Designing a nanobody against an Armatimonas LTXXQ motif protein

An aspartate sits on one of this target's helices, an acidic point in a site that also offers leucines, valines and arginines. The target is an LTXXQ motif family protein from Armatimonas, possibly just one domain of it, and the binder is a nanobody. All structures and binding outcomes here are computed, not measured.

Target sequence: MNALFFALCLLAPQQAPAVPTDTAKKALAVQEHIADLSLLQSLTPLKLTAPQIEKLLPILKKARERAVELNRQDDEALVGLTGEVAKARAQAIAEGTFPETIEKRIGETQRLAASRRLETTRKTVAEVLESLREILTPTQKDEIEQQSEKFFGGKRVPKEYGKEPSKAPKSVVQDLAISAYIERVLLFDRSITLLELIKAAASKSAN

Starting nanobody: QVQLQESGGGLVQAGGSLRLSCAASGNRYAIWNAGWYRQAPGKEREFVAAILIGDRTHYADSVKGRFTISRDNAKNTVYLQMNSLKPEDTAVYYCASYSSGYWGQGTQVTVSS

Predicted structure:
């Protein structure tokens, strides 16, 4: 599964719940906090200091803003198809035929949206990686490498790249591990909230 | 499925140059983290060069200064420019996608004295 698409996309809603109950709303809140615990299992062992979090948060917030803007652009592109799709739908209902160009138009719109998101994701991951390489201590990088078994373990195809005989240099393995940590842990929306809370807790403990 | 297709190998005299290409298909992120490996007859496959997201590059000591890895994201292609070739550079060269975990089929490079 390509975690890069999911790291910068909001989970696509399939559809709104039919009738949200008070119990359903409470259950969603608990699900969110359960997900937070999973993120915290990866975030807290890193032992980020308040100054490190202060450097990281603007970078992650910028990544979030880019994701929101991509969503807006995708929505505008879809709305731009309104007339052509409505016409094609009416033709299919009335005549049982489809304009020859409608599939190409929809496909082109979808391909352009995917290309924008892919390029923005690549740029964003590269920028966060450069910042983390400078922000993190060697011990923190070692922790991320240890966690990388979760991301590359068992069913991970490229095990041979980090092991004999086709072992990549440690710097390559480290960059791959940090990139996976960005995609799997840091680029979630909830990680911004959790890092702010971790920073606040660290400041109170110092006093 | 990701497919990696190497090209540009061949026979060249010592001191010469070759440029290898690795064209990826199947997805457009296959080369975001990619590398070149080589395997001489009777030897284990060894690391040659890597290009990672953010354009950071890495080289084996035996090729530093002679080989240059590069990438064209628009063409979904990774390159290895090999200059000042030596007989000990003779090997099958493989493209690797760290992002997807696939290898290419390899291209033969033969450097004659």
């Amino acid at each position: 599964m390509n975690a890069l698409f999911f790291a910068l996309c909001l989970l696509a809603p399939q559809q709104a719940p039919a009738v949200p109950t008070d119990t359903a709303k409470k259950a969603l809140a608990v699900q969110e906090h359960i997900a937070d615990l999973s993120l915290l299992q990866s975030l807290t062992p890193l032992k980020l200091t308040a100054p490190q979090i202060e450097k990281l948060l603007p970078i992650l917030k910028k990544a979030r803003e880019r994701a929101v803007e991509l969503n807006r652009q995708d929505d505008e592109a879809l709305v731009g198809l309104t007339g052509e799709v409505a016409k094609a739908r009416a033709q299919a209902i009335a005549e049982g035929t489809f304009p020859e160009t409608i599939e190409k138009r929809i496909g082109e719109t979808q391909r352009l949206a995917a290309s924008r998101r892919l390029e923005t994701t690549r740029k964003t991951v590269a920028e966060v990686l450069e910042s983390l390489r400078e922000i993190l201590t060697p011990t923190q990088k070692d922790e991320i490498e240890q966690q990388s078994e979760k991301f590359f373990g068992g069913k991970r195809v490229p095990k041979e790249y980090g092991k004999e005989p086709s072992k990549a240099p440690k710097s390559v393995v480290q960059d791959l591990a940090i990139s996976a940590y960005i995609e799997r842990v840091l680029l979630f929306d909830r990680s911004i909230t959790l890092l702010e809370l971790i920073k606040a807790a660290a400041s109170k403990s110092a006093n | 499925q990701v497919q990696l297709q190497e090209s540009g190998g061949g026979l060249v005299q010592a001191g010469g140059s070759l440029r290898l290409s690795c064209a990826a298909s199947g997805n457009r992120y296959a080369i975001w983290n990619a590398g070149w490996y080589r395997q001489a007859p009777g030897k284990e496959r060894e690391f040659v060069a890597a290009i990672l997201i953010g354009d950071r590059t890495h080289y084996a000591d035996s090729v530093k200064g002679r080989f240059t890895i590069s990438r064209d994201n628009a063409k979904n292609t990774v390159y290895l420019q090999m200059n000042s070739l030596k007989p000990e550079d003779t090997a099958v060269y493989y493209c690797a996608s760290y992002s997807s975990g696939y290898w290419g089929q390899g291209t033969q490079v033969t450097v004659s004295s």

Residues are numbered sequentially along each chain, not by an antibody scheme. Mutations are always in the binder, and each candidate is built on and compared with the template, the best design so far.

Suppose A50P/R56K/S97R were introduced: what would happen to binding? In CDR2, Ala50 grazes target Val172, and Arg56 forms salt bridges with target Glu130 and Asp175 while lying near the like-charged Arg133. In CDR3, Ser97 brushes target Tyr161. Binding is predicted to weaken greatly, and no reliable pose emerges. Lysine may bridge the acids less well, or proline may distort the backbone, but the effects cannot be separated.

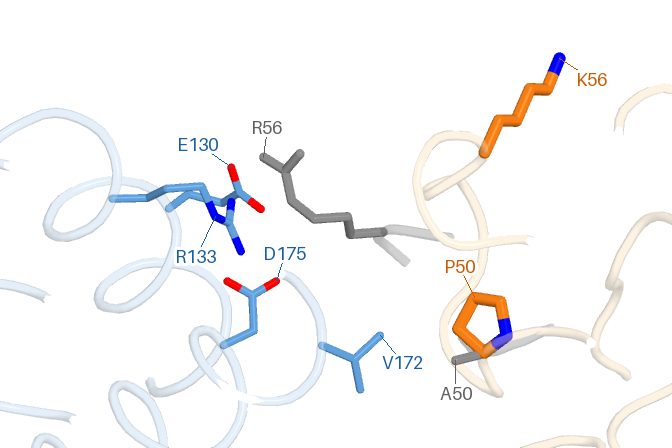
R56K and A50P are laid onto the template's pose by target Glu130, Arg133, Val172 and Asp175, with old side chains gray, new ones orange and target residues blue. Here and below, any dashes link polar atoms that lie close in one sampled model; the text counts only contacts that most of the models share.

Were the binder to carry N33F/I53W, how would it fare? Asn33 in CDR1 rests on target Leu176, and Ile53 in CDR2 lies against target Arg122, Val125 and Ala126. It would likely do far worse than the template, with no convincing placement on the target. Both replacements are bulky aromatics, so crowding against the helices is plausible.

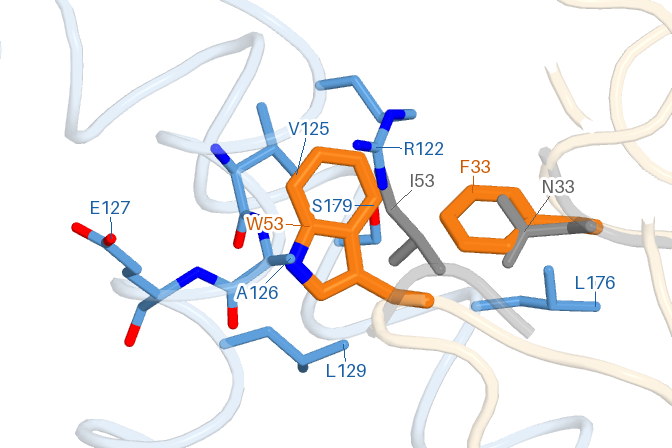
I53W and N33F are laid onto the template's pose near target Arg122, Val125, Ala126 and Leu176.

Would A50W/R56Y/Y102V make this a poorer binder? Ala50 skims target Val172, Arg56 pairs with target Glu130 and Asp175, and Tyr102 in CDR3 just reaches target Tyr161. Yes, a much poorer one by prediction, and its pose is uncertain. Tyrosine cannot form salt bridges and tryptophan may not fit at position 50, though neither is tested alone.

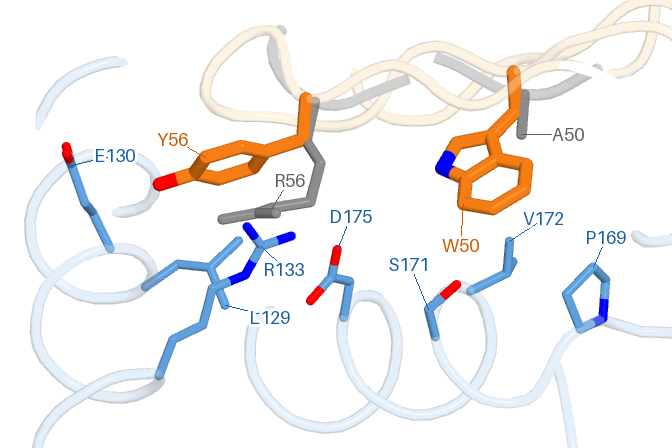
R56Y and A50W are shown near target Glu130, Arg133, Val172 and Asp175.

Is Y98I/G101W something I'd regret ordering? In CDR3, Tyr98 nestles against target Tyr161, Val172 and Leu176, while Gly101 grazes target Pro158 and Tyr161. Probably, since modelled binding falls sharply and no dependable complex forms. The lost ring, the added bulk or both could be responsible.

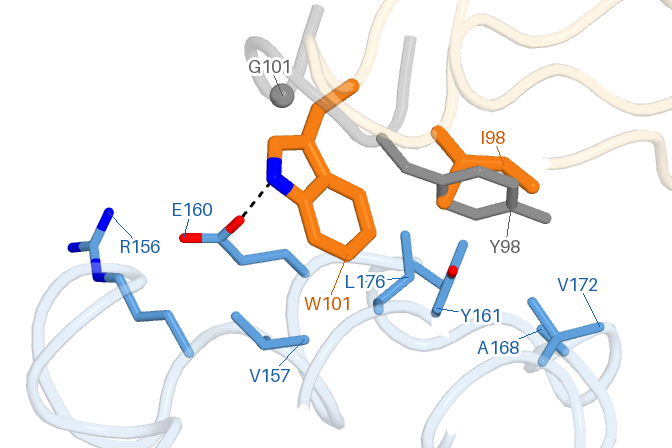
Y98I and G101W are shown near target Glu160, Tyr161, Val172 and Leu176.

What would happen with Y98I alone, replacing the ring that meets target Tyr161, Val172 and Leu176? Binding would probably weaken greatly, again without a trustworthy pose. This mutation is therefore enough for a large predicted loss. Isoleucine is hydrophobic too, which suggests that the patch needs tyrosine's reach or flat shape.

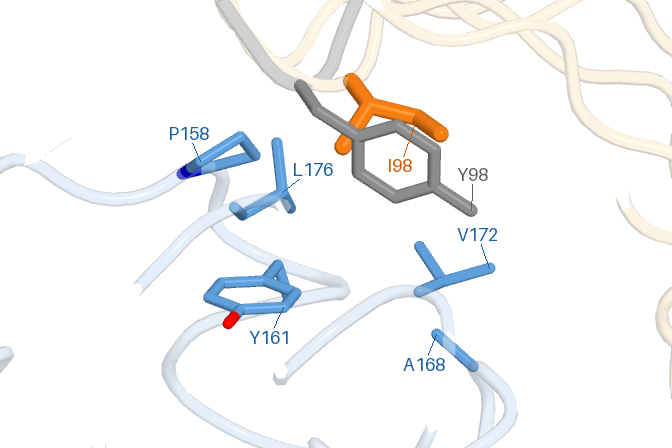
Y98I is shown with target Tyr161, Val172 and Leu176.

How would I53M/Y98M fare against the template? Ile53 contacts target Arg122, Val125 and Ala126, and Tyr98 covers the patch around target Leu176. Likely worse, though by less than the preceding candidates, and the pose is unresolved. Flexible methionine may imperfectly replace a branched side chain or a ring, but either position could account for the loss.

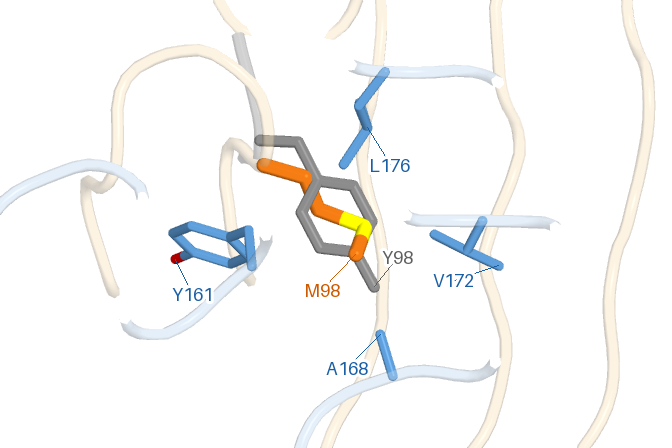
Y98M is shown with target Tyr161, Val172 and Leu176.

Suppose A96G/S97F were present, changing CDR3 residues that only skim target Tyr161: would the binder be poorer? Yes, predicted binding is far poorer, with no settled pose. Such light contacts explain little. Glycine's flexibility or phenylalanine's size might disturb the base of the loop that presents binder Tyr98.

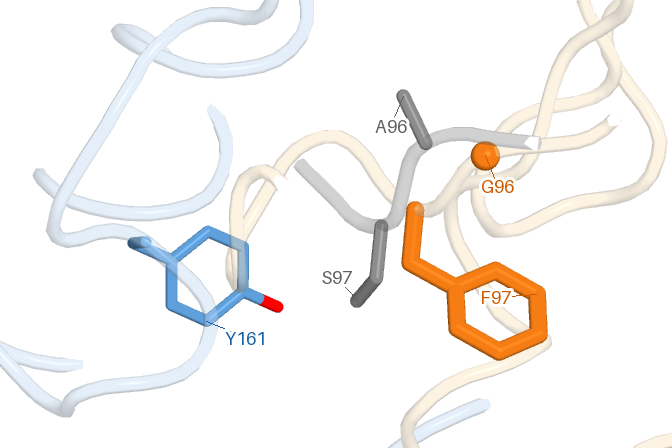
A96G and S97F are shown with target Tyr161.

Would I regret ordering Y29F, which removes the hydroxyl from a CDR1 tyrosine resting on target Leu118? Probably, as binding is expected to worsen and the complex cannot be placed with confidence. A polar tip may be useful here, but the template shows no hydrogen bond from it to the target, so the contacts leave this unexplained.

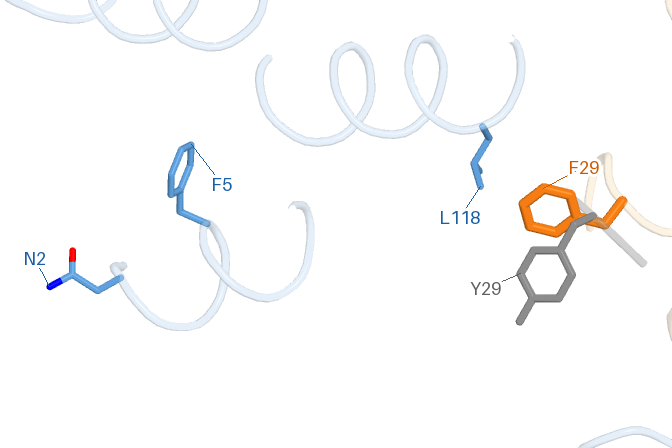
Y29F is shown with target Asn2, Phe5 and Leu118.

What would G54N do to binding, given that Gly54 in CDR2 only brushes target Ala126? It would likely improve. The pose shifts, and Asn54 lies against target Ala126, Leu129 and Glu130, hydrogen bonding to the glutamate. A small amide seems to fill unused space while giving that acid a partner. This candidate becomes the template.

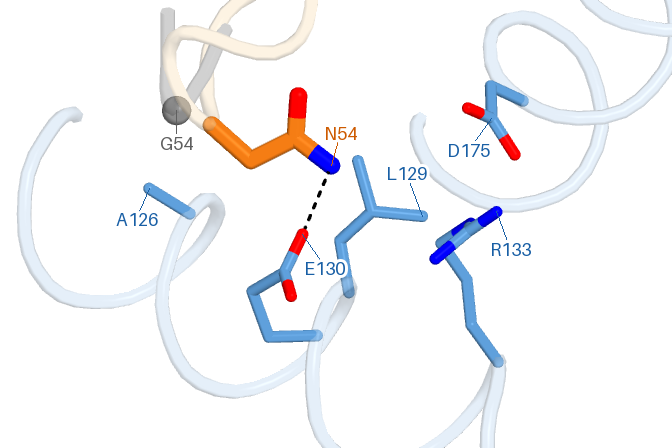
G54N is shown with target Ala126, Leu129 and Glu130.

Were the binder to carry R28Y/Y98S, how would it compare? In the starting pose, Arg28 of CDR1 hydrogen bonds to target Ser115 and leans on Leu118, while Tyr98 meets target Tyr161, Val172 and Leu176. It would likely be far worse, and no reliable pose is found. Serine probably leaves the hydrophobic patch uncovered, consistent with Y98I, although R28Y may contribute.

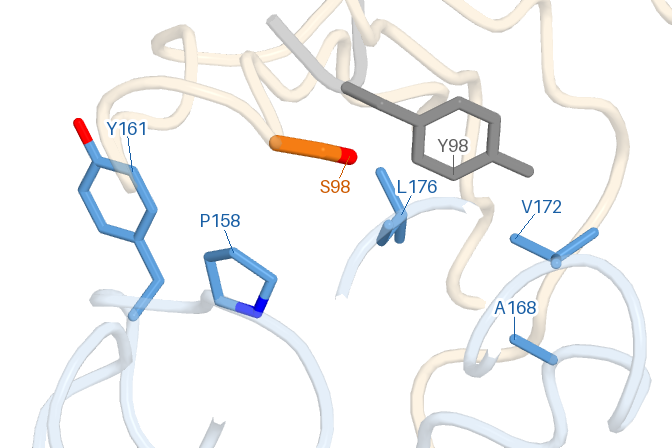
Y98S is shown with target Tyr161, Val172 and Leu176.

Would H58Y/S99D leave the binder poorer? His58 in CDR2 sits against target Ser171 and Val172, hydrogen bonding to the serine, and Ser99 in CDR3 grazes target Tyr161. No, the prediction is a better binder. In a shifted pose, Tyr58 keeps the packing and hydrogen bonds to target Asp175 instead, while Asp99 has no lasting target contact. Binder Tyr29 also gains target Asn2 and Leu4, and binder Trp103 gains target Pro158. The longer ring's reach to the aspartate is a plausible cause, though it is not isolated. Both mutations join the template.

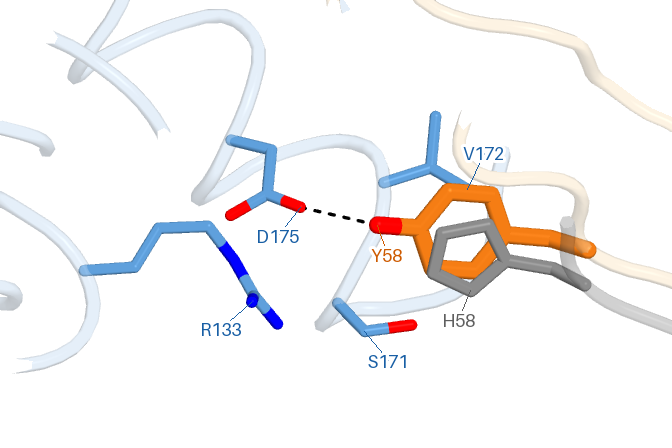
H58Y is shown with target Ser171, Val172 and Asp175.

Is Y58K an order I'd regret? It replaces the tyrosine that lies on target Ser171 and Val172 and bonds to Asp175. Probably, because predicted binding drops steeply. Lys58 retains only Val172 and forms no salt bridge with the aspartate. The pose moves, separating binder Tyr29 from target Asn2 and Leu4, and binder Leu52 from target Leu176. A ring with a hydrogen-bonding group apparently suits this spot better than a flexible positive charge.

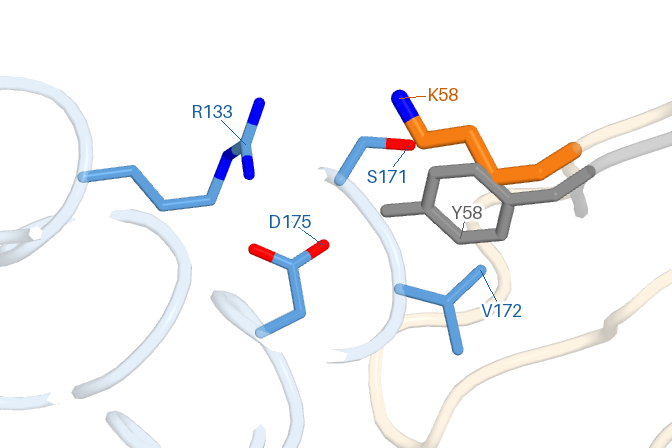
Y58K is shown with target Ser171, Val172 and Asp175.

Suppose G101I were introduced, where the glycine now skims target Pro158 and Lys159: what would happen? Binding would probably weaken greatly. Ile101 finds no stable contact, and in the altered pose binder Tyr29 loses target Asn2 and Leu4 while binder Ile53 loses target Ala126. A side chain that branches next to the backbone may strain CDR3 here.

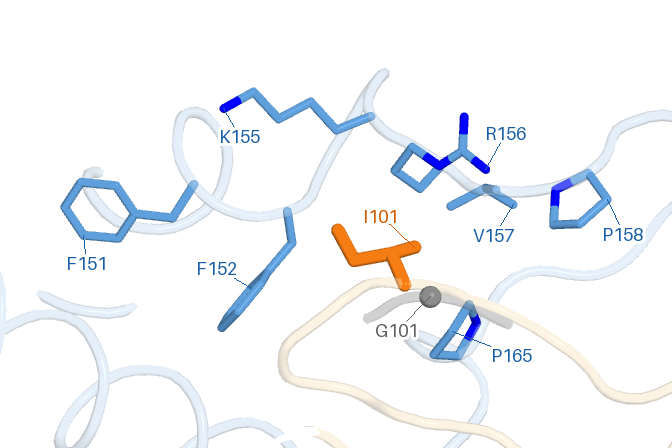
G101I is shown near target Lys155, Arg156, Val157 and Pro158.

How would the binder fare with R28T/Y29R/I53V? Arg28 now only grazes target Leu118, Tyr29 contacts target Asn2, Leu4 and Leu118, and Ile53 meets target Arg122, Val125 and Ala126. Likely better than the template. Thr28 still skims Leu118, and Arg29 trades the tyrosine's packing for a salt bridge with target Glu183. Val53 keeps Val125 and Ala126 but releases Arg122, while binder Asn27 settles onto Leu118. The new charge pair may help, though credit belongs to the set, which is carried forward whole.

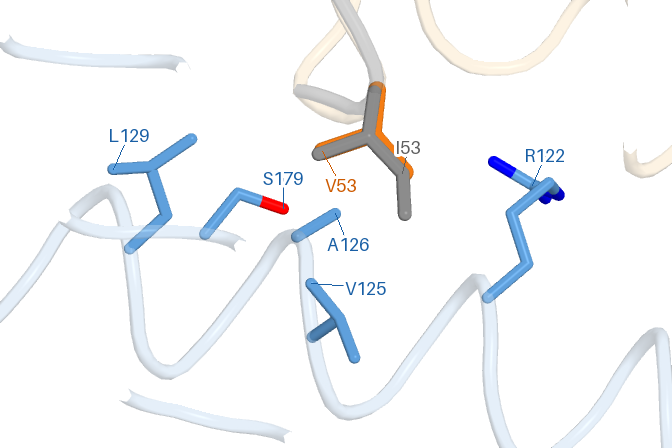
I53V is shown with target Arg122, Val125 and Ala126.

Would G101M make a poorer binder, with Gly101 just brushing target Pro158? No, it is predicted to be about as good as before. Met101 lies along target Lys155, Val157 and Pro158, yet the extra contact brings no clear gain. An unbranched chain may be easier to accommodate than isoleucine, although the templates differ. The template keeps its glycine.

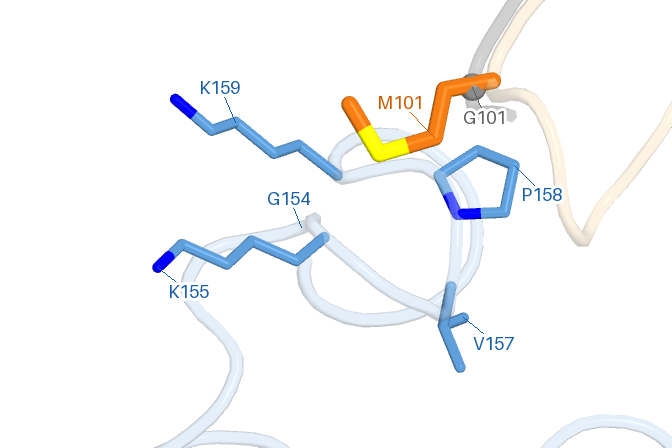
G101M is shown with target Lys155, Val157 and Pro158.

Might I regret ordering N27L/N33K? These CDR1 asparagines rest on the target's leucines, Asn27 on Leu118 and Asn33 on Leu176. Probably, for computed binding is far worse. Leu27 holds no steady contact, while Lys33 keeps Leu176 and adds a salt bridge to target Glu183. Binder Val53 gains packing and a backbone hydrogen bond with target Arg122, but binder Arg71 also approaches that arginine. Repulsion and the lost Leu118 contact may outweigh the new bonds.

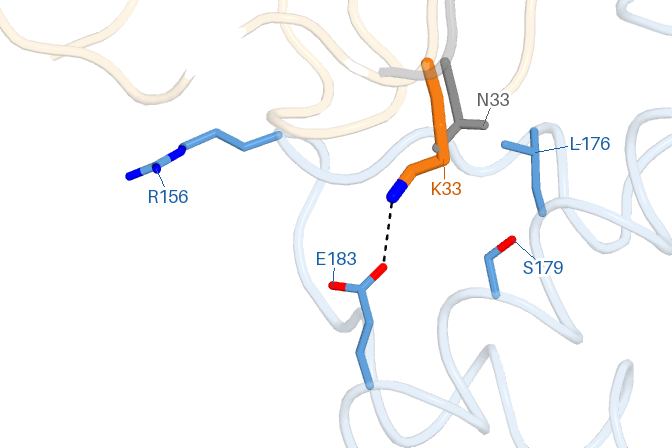
N33K is shown with target Leu176, Ser179 and Glu183.

What would happen with R29W/D99Y/G101L? Arg29 pairs with target Glu183, Asp99 has no persistent partner, and Gly101 grazes target Pro158. Binding would probably weaken greatly. Trp29 moves onto target Leu118, which binder Asn27 leaves. Tyr99 only brushes Glu183, and Leu101 meets target Pro158 and Tyr161. The added packing may not repay the lost salt bridge, but no single mutation can be blamed.

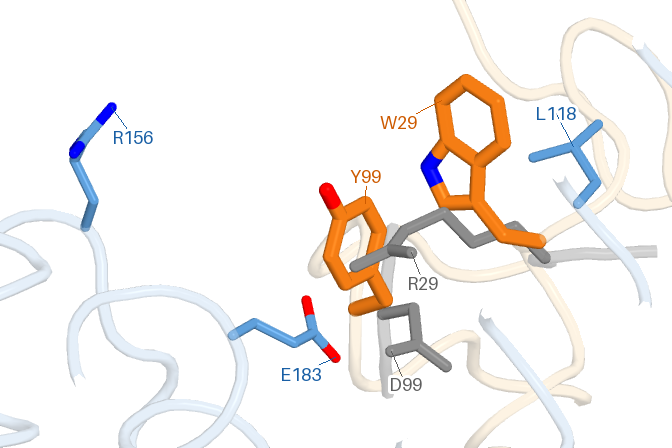
D99Y and R29W are shown with target Leu118, Arg156 and Glu183.

The best design overall carries R28T/Y29R/I53V/G54N/H58Y/S99D. It is predicted to bind far better than the starting nanobody, with a confidently modelled interface.

Final nanobody: QVQLQESGGGLVQAGGSLRLSCAASGNTRAIWNAGWYRQAPGKEREFVAAILVNDRTYYADSVKGRFTISRDNAKNTVYLQMNSLKPEDTAVYYCASYDSGYWGQGTQVTVSS

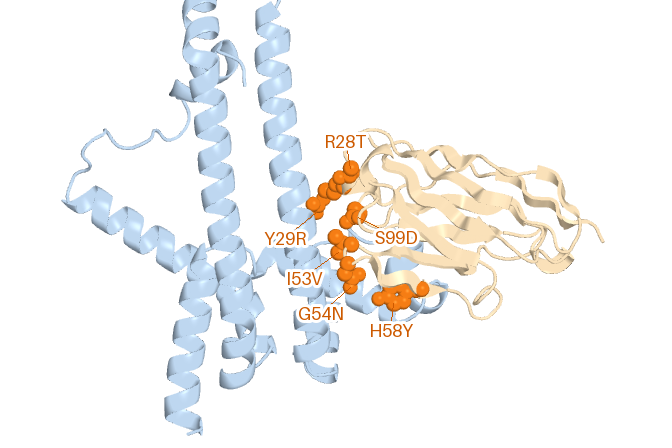
The final complex shows the target in pale blue and the binder in pale orange, with side chains that differ from the start as orange spheres.

So what does this target want? The predictions favor polar partners for its acids: the binder's small amide Asn54 and positive Arg56 at target Glu130, its hydrogen-bonding ring Tyr58 at target Asp175, and its Arg29 at target Glu183. They also favor well-fitted packing, with binder Tyr98 on target Leu176, compact Val53 on target Val125 and Ala126, and Asn27 on target Leu118. Binder Trp32, Phe47 and Leu52 add hydrophobic contact but were never varied.

The single mutations argue against isoleucine at binder positions 98 and 101, lysine at 58 and phenylalanine at 29. Less directly, the combinations discourage bulky residues at 33, 50, 53 and 97, and replacing Arg56. Extra contacts alone, even a new salt bridge, do not ensure better predicted binding.